The target is a 2Fe-2S iron-sulfur cluster binding domain-containing protein. The site in question is made almost entirely of loops, with one glutamate contributed by a helix.

Target sequence: MERSSDRGSTASSSRTATVEYLNDEVVADRGWDPRDGEAFTRAATSDLPPEDYGTIEVERDEYVLEAAEAAGLDWPSSCRAGACTNCAAVVVEGEIDMELQQILSDEEVEQEDVVLTCIGTPASDRVKLLYNAKHRDRLQNRVI

The starting design, a 63-residue helical minibinder: SNHMYRQLLDRLYRESIAELRRRGASPSTIKLVRRRYENLQRMEDGRLAFRIFENFIRMVMNQ

The predicted pose of the binder on its target:
């Protein structure tokens, strides 16, 4: 280990991303269309609690889930290892890179933009993210 | 037993790190494997943690 301490924050301050998050269950409950940014526009004017809608700053080498937890949010998680869908989210705008994972199909990753926040890091300056996506029908069967 | 699987997890981790070092794996690969091991140690179900790690290591070794 280095002590390490010193490698951190000054180098990464130019490498943070803004992640705008919205609880996917709010979208479903309100009947909003999850597939574009319109849900985020509606969320911004709906006086939602910070748990359901807001922004966090995430370093490019920081897992999105851990950044949310550090910001005081209680996002769903379980294995933290890319082997379940408890932490699943959907990227509406921007990009999140995932480390090696073993539970999502190629279609879910490439066509449906599903990511696992426990092993995902931001790959664009701005991201719009529907977190708490585990309740979607096709994802529930892999929640643990 | 749950204790048995945690011992297997620890052994697999130590052996995997040693093998990755012998192969000249990057520091980022070593960090990834260590992070996954640490996270999986937090699971209550030791059998599941071991199986997840075992499959993950198989993927890492085949890259």
């Amino acid at each position: 280990m280095e002590r390490s301490s010193d490698r951190g924050s000054t180098a990464s301050s130019s490498r943070t991303a803004t992640v705008e998050y919205l609880n996917d269950e709010v979208v479903a409950d309100r009947g909003w269309d999850p597939r574009d940014g319109e849900a985020f526009t509606r969320a911004a004017t709906s006086d939602l609690p910070p748990e359901d809608y807001g922004t966090i700053e995430v370093e490019r080498d920081e897992y999105v889930l851990e950044a949310a937890e550090a910001a005081g949010l209680d996002w769903p998680s379980s294995c933290r290892a890319g082997a379940c869908t408890n932490c699943a989210a959907v990227v509406v705008e921007g990009e999140i890179d995932m480390e090696l994972q073993q539970i999502l199909s190629d279609e879910e990753v490439e066509q449906e933009d599903v990511v696992l926040t426990c092993i995902g890091t931001p790959a664009s300056d701005r991201v719009k993210l529907l977190y708490n996506a585990k309740h979607r029908d096709r994802l529930q069967n892999r929640v643990i | 037993s749950n204790h048995m699987y945690r011992q297997l997890l620890d052994r697999l981790y130590r052996e995997s790190i040693a093998e990755l070092r012998r192969r000249g794996a990057s520091p980022s690969t070593i960090k990834l494997v260590r992070r996954r091991y640490e996270n999986l140690q937090r699971m209550e179900d030791g059998r599941l943690a071991f199986r997840i790690f075992e499959n993950f290591i198989r993927m890492v070794m085949n890259q």

All structures and outcomes here are model predictions, so experiments might show something different.

At the start, the binder's second helix lay along target Tyr63, Glu66, Arg80, Ala81 and Glu99. Binder Met43, in the following loop, rested on target Cys79, and the third helix covered target Ala83, Leu100 and Gln102. Each variant was made from, and compared with, the best design up to that point, which I'll call the parent.

With p.Arg42Lys included, the binder was predicted to track the parent closely. Binder Arg42, on the second helix, had leaned against target Arg80, putting like charges close together. Lysine made no lasting contact. Relief from repulsion may have offset the lost packing, and the parent stayed as it was.

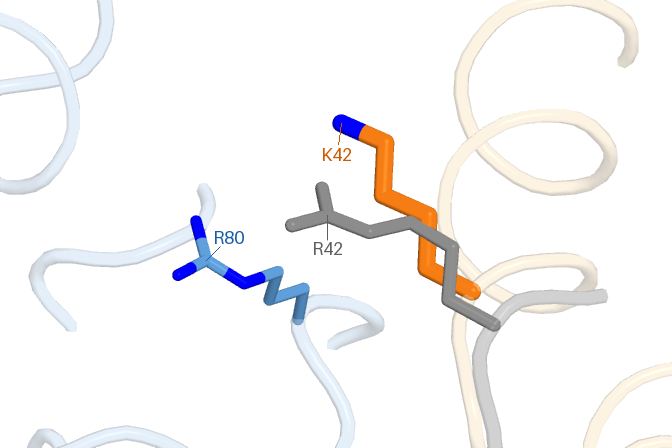
The p.Arg42Lys swap beside target Arg80, with the old side chain gray, the new one orange and the target blue. Here and below, any dashes link polar atoms that lie close in one sampled model; a bond that most other predictions lack is treated as absent in the text.

Under p.Asn55Arg, predicted affinity held steady. Binder Asn55, on the third helix, had packed against target Gln102 and hydrogen-bonded to it, whereas arginine only grazed it. That suggested the hydrogen bond was dispensable, but the swap was not adopted.

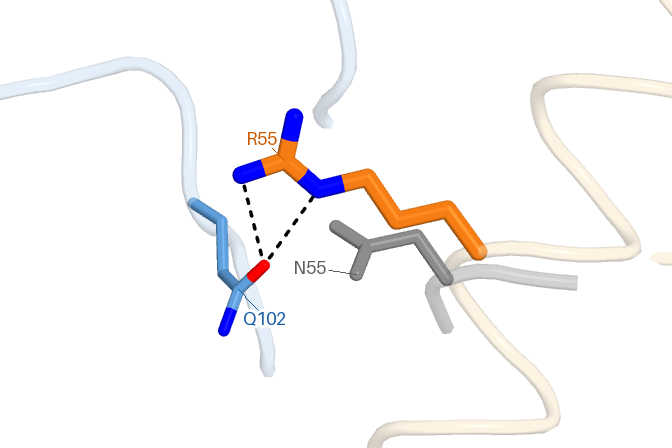
The p.Asn55Arg swap with target Gln102.

The computed effect of p.Leu32Phe on affinity was severely detrimental. Binder Leu32, on the second helix, had sat against target Glu99, and the variant could not be placed reliably on the target. A rigid aromatic ring may have been too bulky there, though there were no new contacts to check that against.

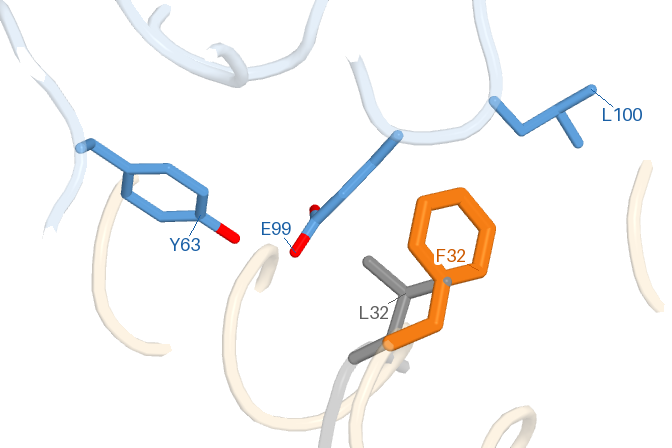
The p.Leu32Phe swap near target Tyr63, Glu99 and Leu100.

Carrying p.Arg47Glu/p.Asn55Arg/p.Met59Lys/p.Val60Ile, the binder was expected to fall far short of the parent. No dependable binding mode emerged for this set of third-helix swaps. In the parent, binder Arg47 had no stable contact, Asn55 bonded to target Gln102, binder Met59 lay across target Leu100 and Gln102, and binder Val60 brushed that same leucine. A charged lysine beside a hydrophobic leucine is a plausible culprit, but it was not tested alone.

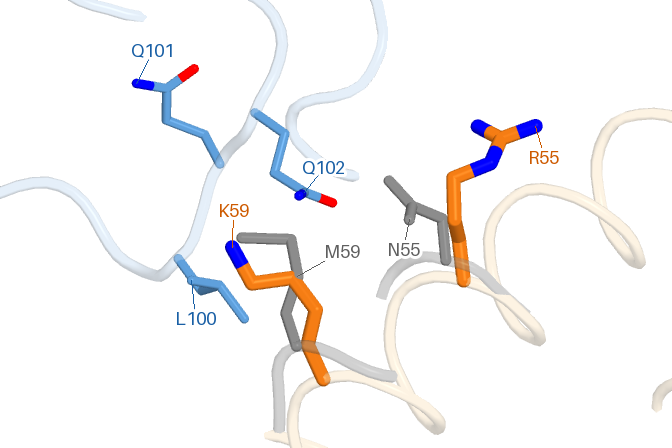
The p.Met59Lys and p.Asn55Arg swaps with target Leu100, Gln101 and Gln102.

With p.Arg35Met, modelled affinity went down. Binder Arg35, on the second helix, had both packed against target Tyr63 and formed a salt bridge with target Glu66. Methionine kept the packing but had no charge to offer the glutamate, so the missing salt bridge was the likely cost.

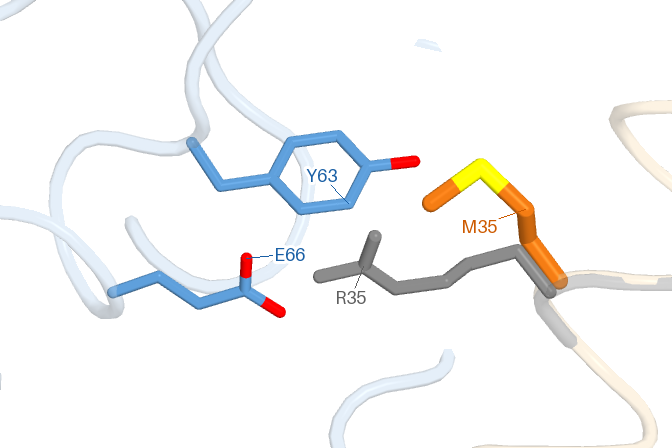
The p.Arg35Met swap with target Tyr63 and Glu66.

The predicted effect of p.Val60Leu on affinity was beneficial. Binder Val60, near the end of the third helix, had scarcely reached target Leu100, while the longer leucine packed against it. Better hydrophobic contact probably explained the gain, and leucine also suits a helix better than valine does. Binder Arg42 stopped packing against target Arg80 along the way. This variant became the parent.

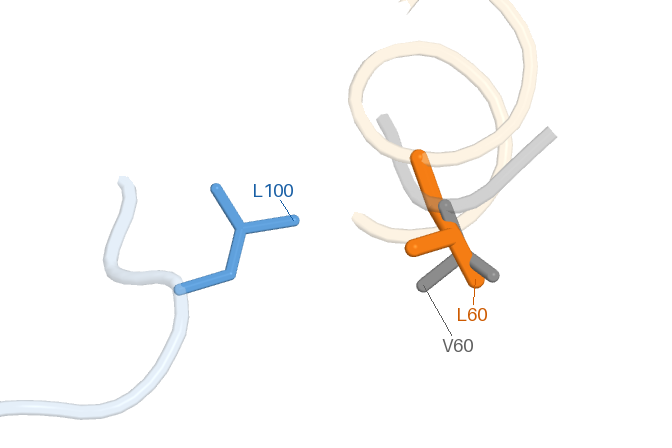
The p.Val60Leu swap with target Leu100.

With p.Asn39Glu/p.Phe56Ile/p.Leu60Gln/p.Gln63Met in place, the binder was predicted to underperform the parent badly. It had no trustworthy placement on the target. Binder Asn39 had rested on target Arg80 and hydrogen-bonded to its backbone. Binder Phe56 and Leu60 had both pressed on target Leu100, which the binder's terminal Gln63 only skimmed. The swaps could have disrupted the backbone bond, the hydrophobic patch or both, and their effects could not be separated.

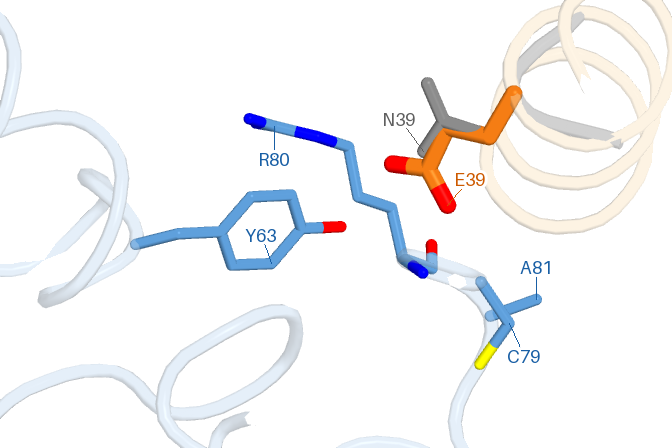
The p.Asn39Glu swap, with the variant laid onto the parent's pose, near target Tyr63, Cys79, Arg80 and Ala81.

Under p.Arg35Lys, computed affinity went up. In this parent, binder Arg35 still lay against target Tyr63 but did not show the starting design's salt bridge to target Glu66. Lysine made both contacts. Its shorter chain may have positioned the charge better, which fits the earlier hint from methionine that charge mattered here. Lys35 was carried forward alongside Leu60.

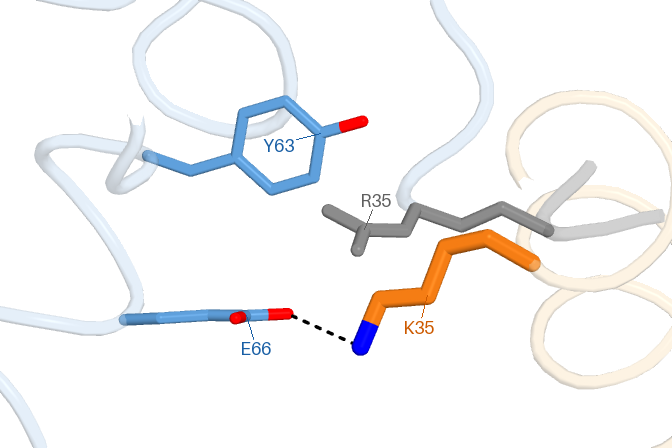
The p.Arg35Lys swap with target Tyr63 and Glu66.

For p.Asn39Gly/p.Arg42Asp/p.Leu48Lys/p.Met59His, the modelled effect on affinity was strongly detrimental, and no convincing complex formed. The swaps replaced binder Asn39, which bonded to the backbone of target Arg80, and binder Met59, which covered target Leu100 and Gln102. Binder Leu48 had only glanced off target Ile144. Aspartate at binder position 42 might have complemented target Arg80, but any such benefit was swamped. Glycine can also destabilize a helix, although no single swap could be blamed.

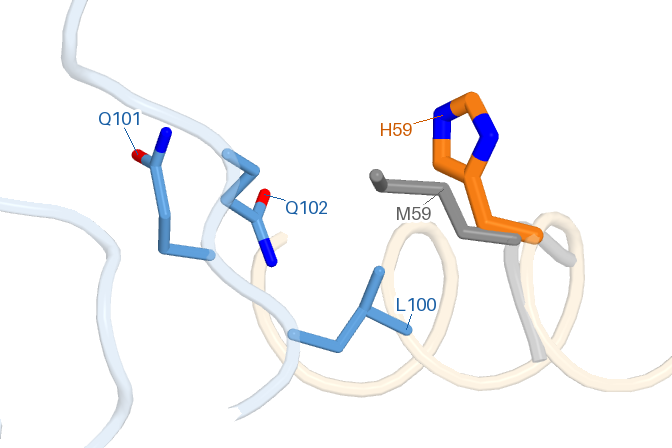
The p.Met59His swap, with the variant laid onto the parent's pose, near target Leu100, Gln101 and Gln102.

With p.Arg47Glu/p.Ile52His/p.Asn55Arg/p.Met59Leu included, the binder was predicted to outbind the parent. Binder Ile52, on the third helix, had touched target Ala83 and made a backbone hydrogen bond to target Gln102. Histidine, whose ring can both donate and accept hydrogen bonds, packed against both residues and bonded to Gln102 and to the backbone of target Ala81. Binder Glu47 stayed out of contact, while Arg55 and Leu59 leaned on target Gln102, giving up the asparagine's hydrogen bond and the methionine's contact with target Leu100.

The neighbors adjusted too. Binder Arg36 traded its salt bridge with target Glu99 and its bonds to the backbone of target Ala81 and Leu100 for a bond to the Glu99 backbone. Binder Met43 reached target Ala83, and binder Phe56 gained a backbone hydrogen bond to target Gln102. All four swaps entered the parent, though this variant alone could not say which had helped.

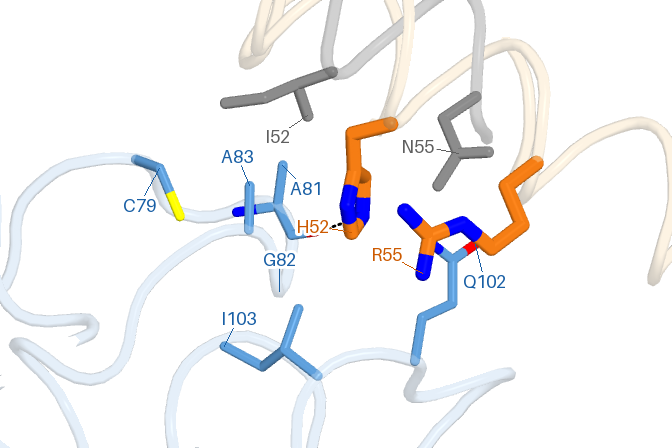
The p.Ile52His and p.Asn55Arg swaps with target Cys79, Ala81, Gly82, Ala83, Gln102 and Ile103.

Under p.Arg36Trp, predicted affinity dropped sharply. Binder Arg36, on the second helix, had lain against target Ala81 while bonding to the backbone of target Glu99. With tryptophan, the binder found no reliable position. The broad, rigid ring presumably could not reproduce the reach of a slender, flexible arginine.

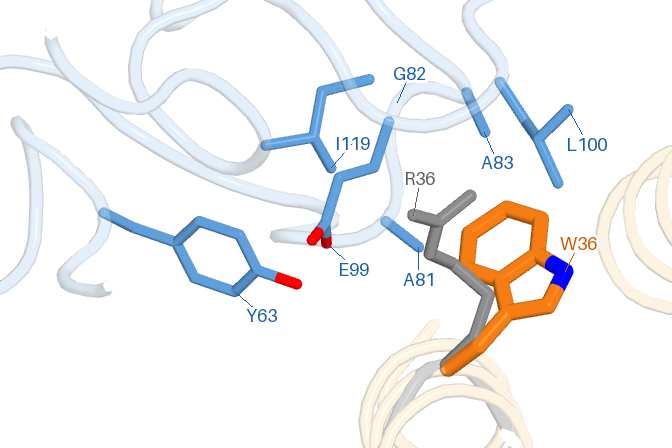
The p.Arg36Trp variant laid onto the parent's pose, among target Tyr63, Ala81, Gly82, Ala83, Glu99, Leu100 and Ile119.

The expected effect of p.Arg36Gln on affinity was heavily detrimental. Again the complex was too uncertain to read contacts from. Glutamine can donate hydrogen bonds and is not bulky, so crowding alone seemed an unlikely explanation for this position. Spanning target Ala81 and Glu99 probably required arginine's length, its charge or both.

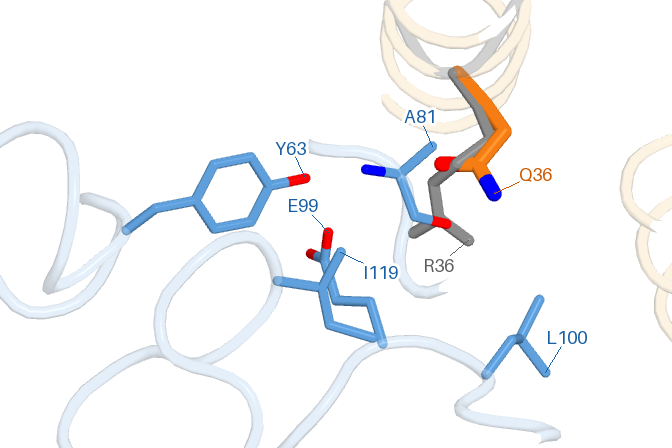
The p.Arg36Gln variant laid onto the parent's pose, among target Tyr63, Ala81, Glu99, Leu100 and Ile119.

Carrying p.Ser16Ala, the binder was expected to bind about as well as the parent. Position 16 sat on the binder's first helix, where neither serine nor alanine made a persistent contact with the target. The swap was not kept.

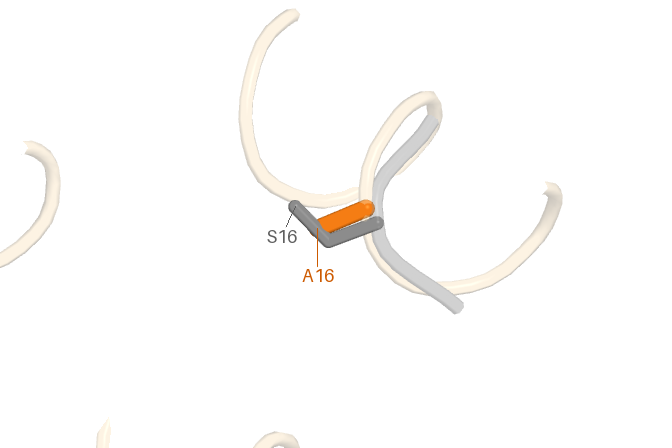
The p.Ser16Ala swap, with no target residue close enough to draw.

With p.His52Ile, computed affinity fell. Isoleucine still touched target Ala83 but lost the histidine's contacts with target Ala81 and Gln102. Binder Arg36 returned to its earlier bonds, and binder Met43 and Phe56 lost their recent gains. This reversion isolated His52 as a contributor, probably through its own hydrogen bonds and the adjustments around it.

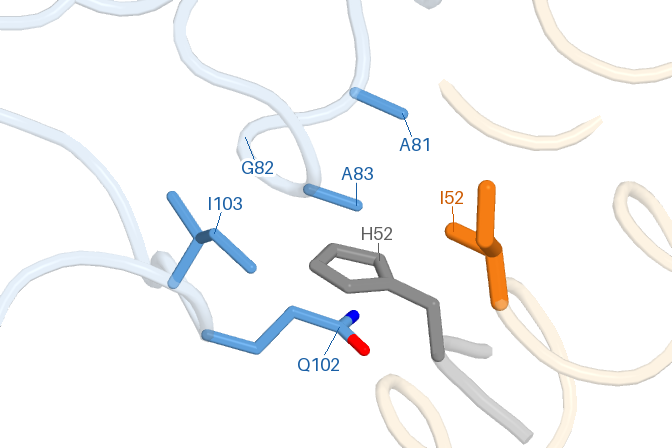
The p.His52Ile swap with target Ala81, Gly82, Ala83, Gln102 and Ile103.

For p.Met4Arg/p.Lys35Arg/p.His52Ile/p.Arg58Glu, the predicted effect on affinity was detrimental. Binder positions 4 and 58 had no stable target contact before or after. Binder Arg35 held both target Tyr63 and Glu66, so that salt bridge was not unique to lysine. Binder Ile52 touched target Ala83 and made a backbone bond to target Gln102, but the bond to target Ala81 was gone and the neighbors reverted as before. Losing the histidine was the likeliest cause, given its effect alone.

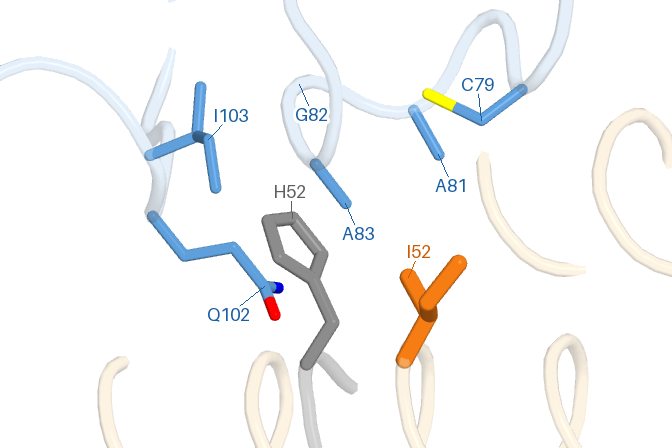
The p.His52Ile swap in this variant, with target Cys79, Ala81, Gly82, Ala83, Gln102 and Ile103.

With p.Arg36Leu in place, the binder was predicted to lag far behind the parent. Leucine packed against target Cys79, Ala81 and Ala83, but its side chain could not bond to the Glu99 backbone, and the binder shifted. Binder Thr29 and Leu32 picked up target Leu100, with Leu32 also reaching target Ala81. Meanwhile, binder Lys35 left target Tyr63 and binder Asn39 lost its hold on target Arg80. The added hydrophobic packing apparently did not repay those losses.

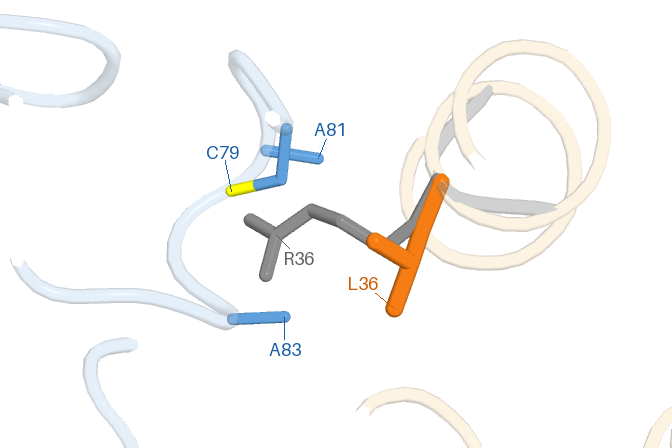
The p.Arg36Leu swap, with the parent laid onto the new pose, near target Cys79, Ala81 and Ala83.

The best design overall therefore carried p.Arg35Lys/p.Arg47Glu/p.Ile52His/p.Asn55Arg/p.Met59Leu/p.Val60Leu. It was predicted to bind far better than the starting design, with a confidently modelled interface.

Final sequence: SNHMYRQLLDRLYRESIAELRRRGASPSTIKLVRKRYENLQRMEDGELAFRHFERFIRLLMNQ

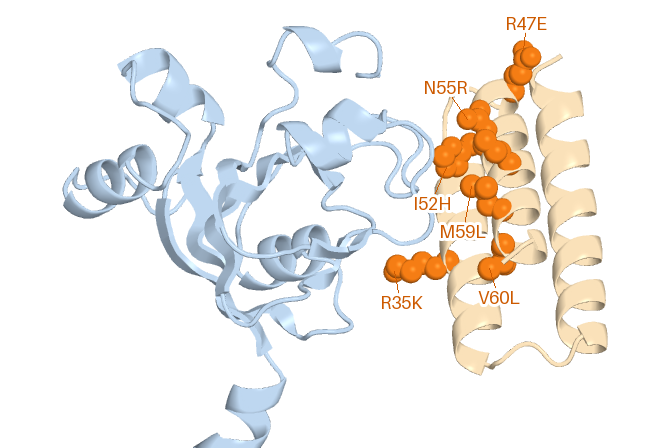
The final complex, with the target pale blue, the binder pale orange and side chains that differ from the start as orange spheres.

For this target, the predictions favored a binder that hydrogen-bonds to exposed loop backbone and packs closely around it. The backbone bonds came from binder Arg36 to target Glu99, binder Asn39 to target Arg80, and binder His52 to target Ala81. Arg36 tolerated none of the replacements tried, His52 did better than isoleucine, and Asn39 was only changed in combinations. Binder position 35 needed a positive side chain that could lie on target Tyr63 and reach Glu66, with lysine preferred.

For packing, the favored design placed binder Leu40 on target Ala81, binder Met43 on target Cys79 and Ala83, and binder Phe56 and Leu60 on target Leu100. Binder Arg55 and Leu59 covered target Gln102, though neither was shown to help alone. The predictions argued against replacing Arg36, removing the charge at 35 or putting phenylalanine at 32. More tentatively, since these only came with other swaps, they also disfavored polar or charged side chains at binder positions 59 and 60.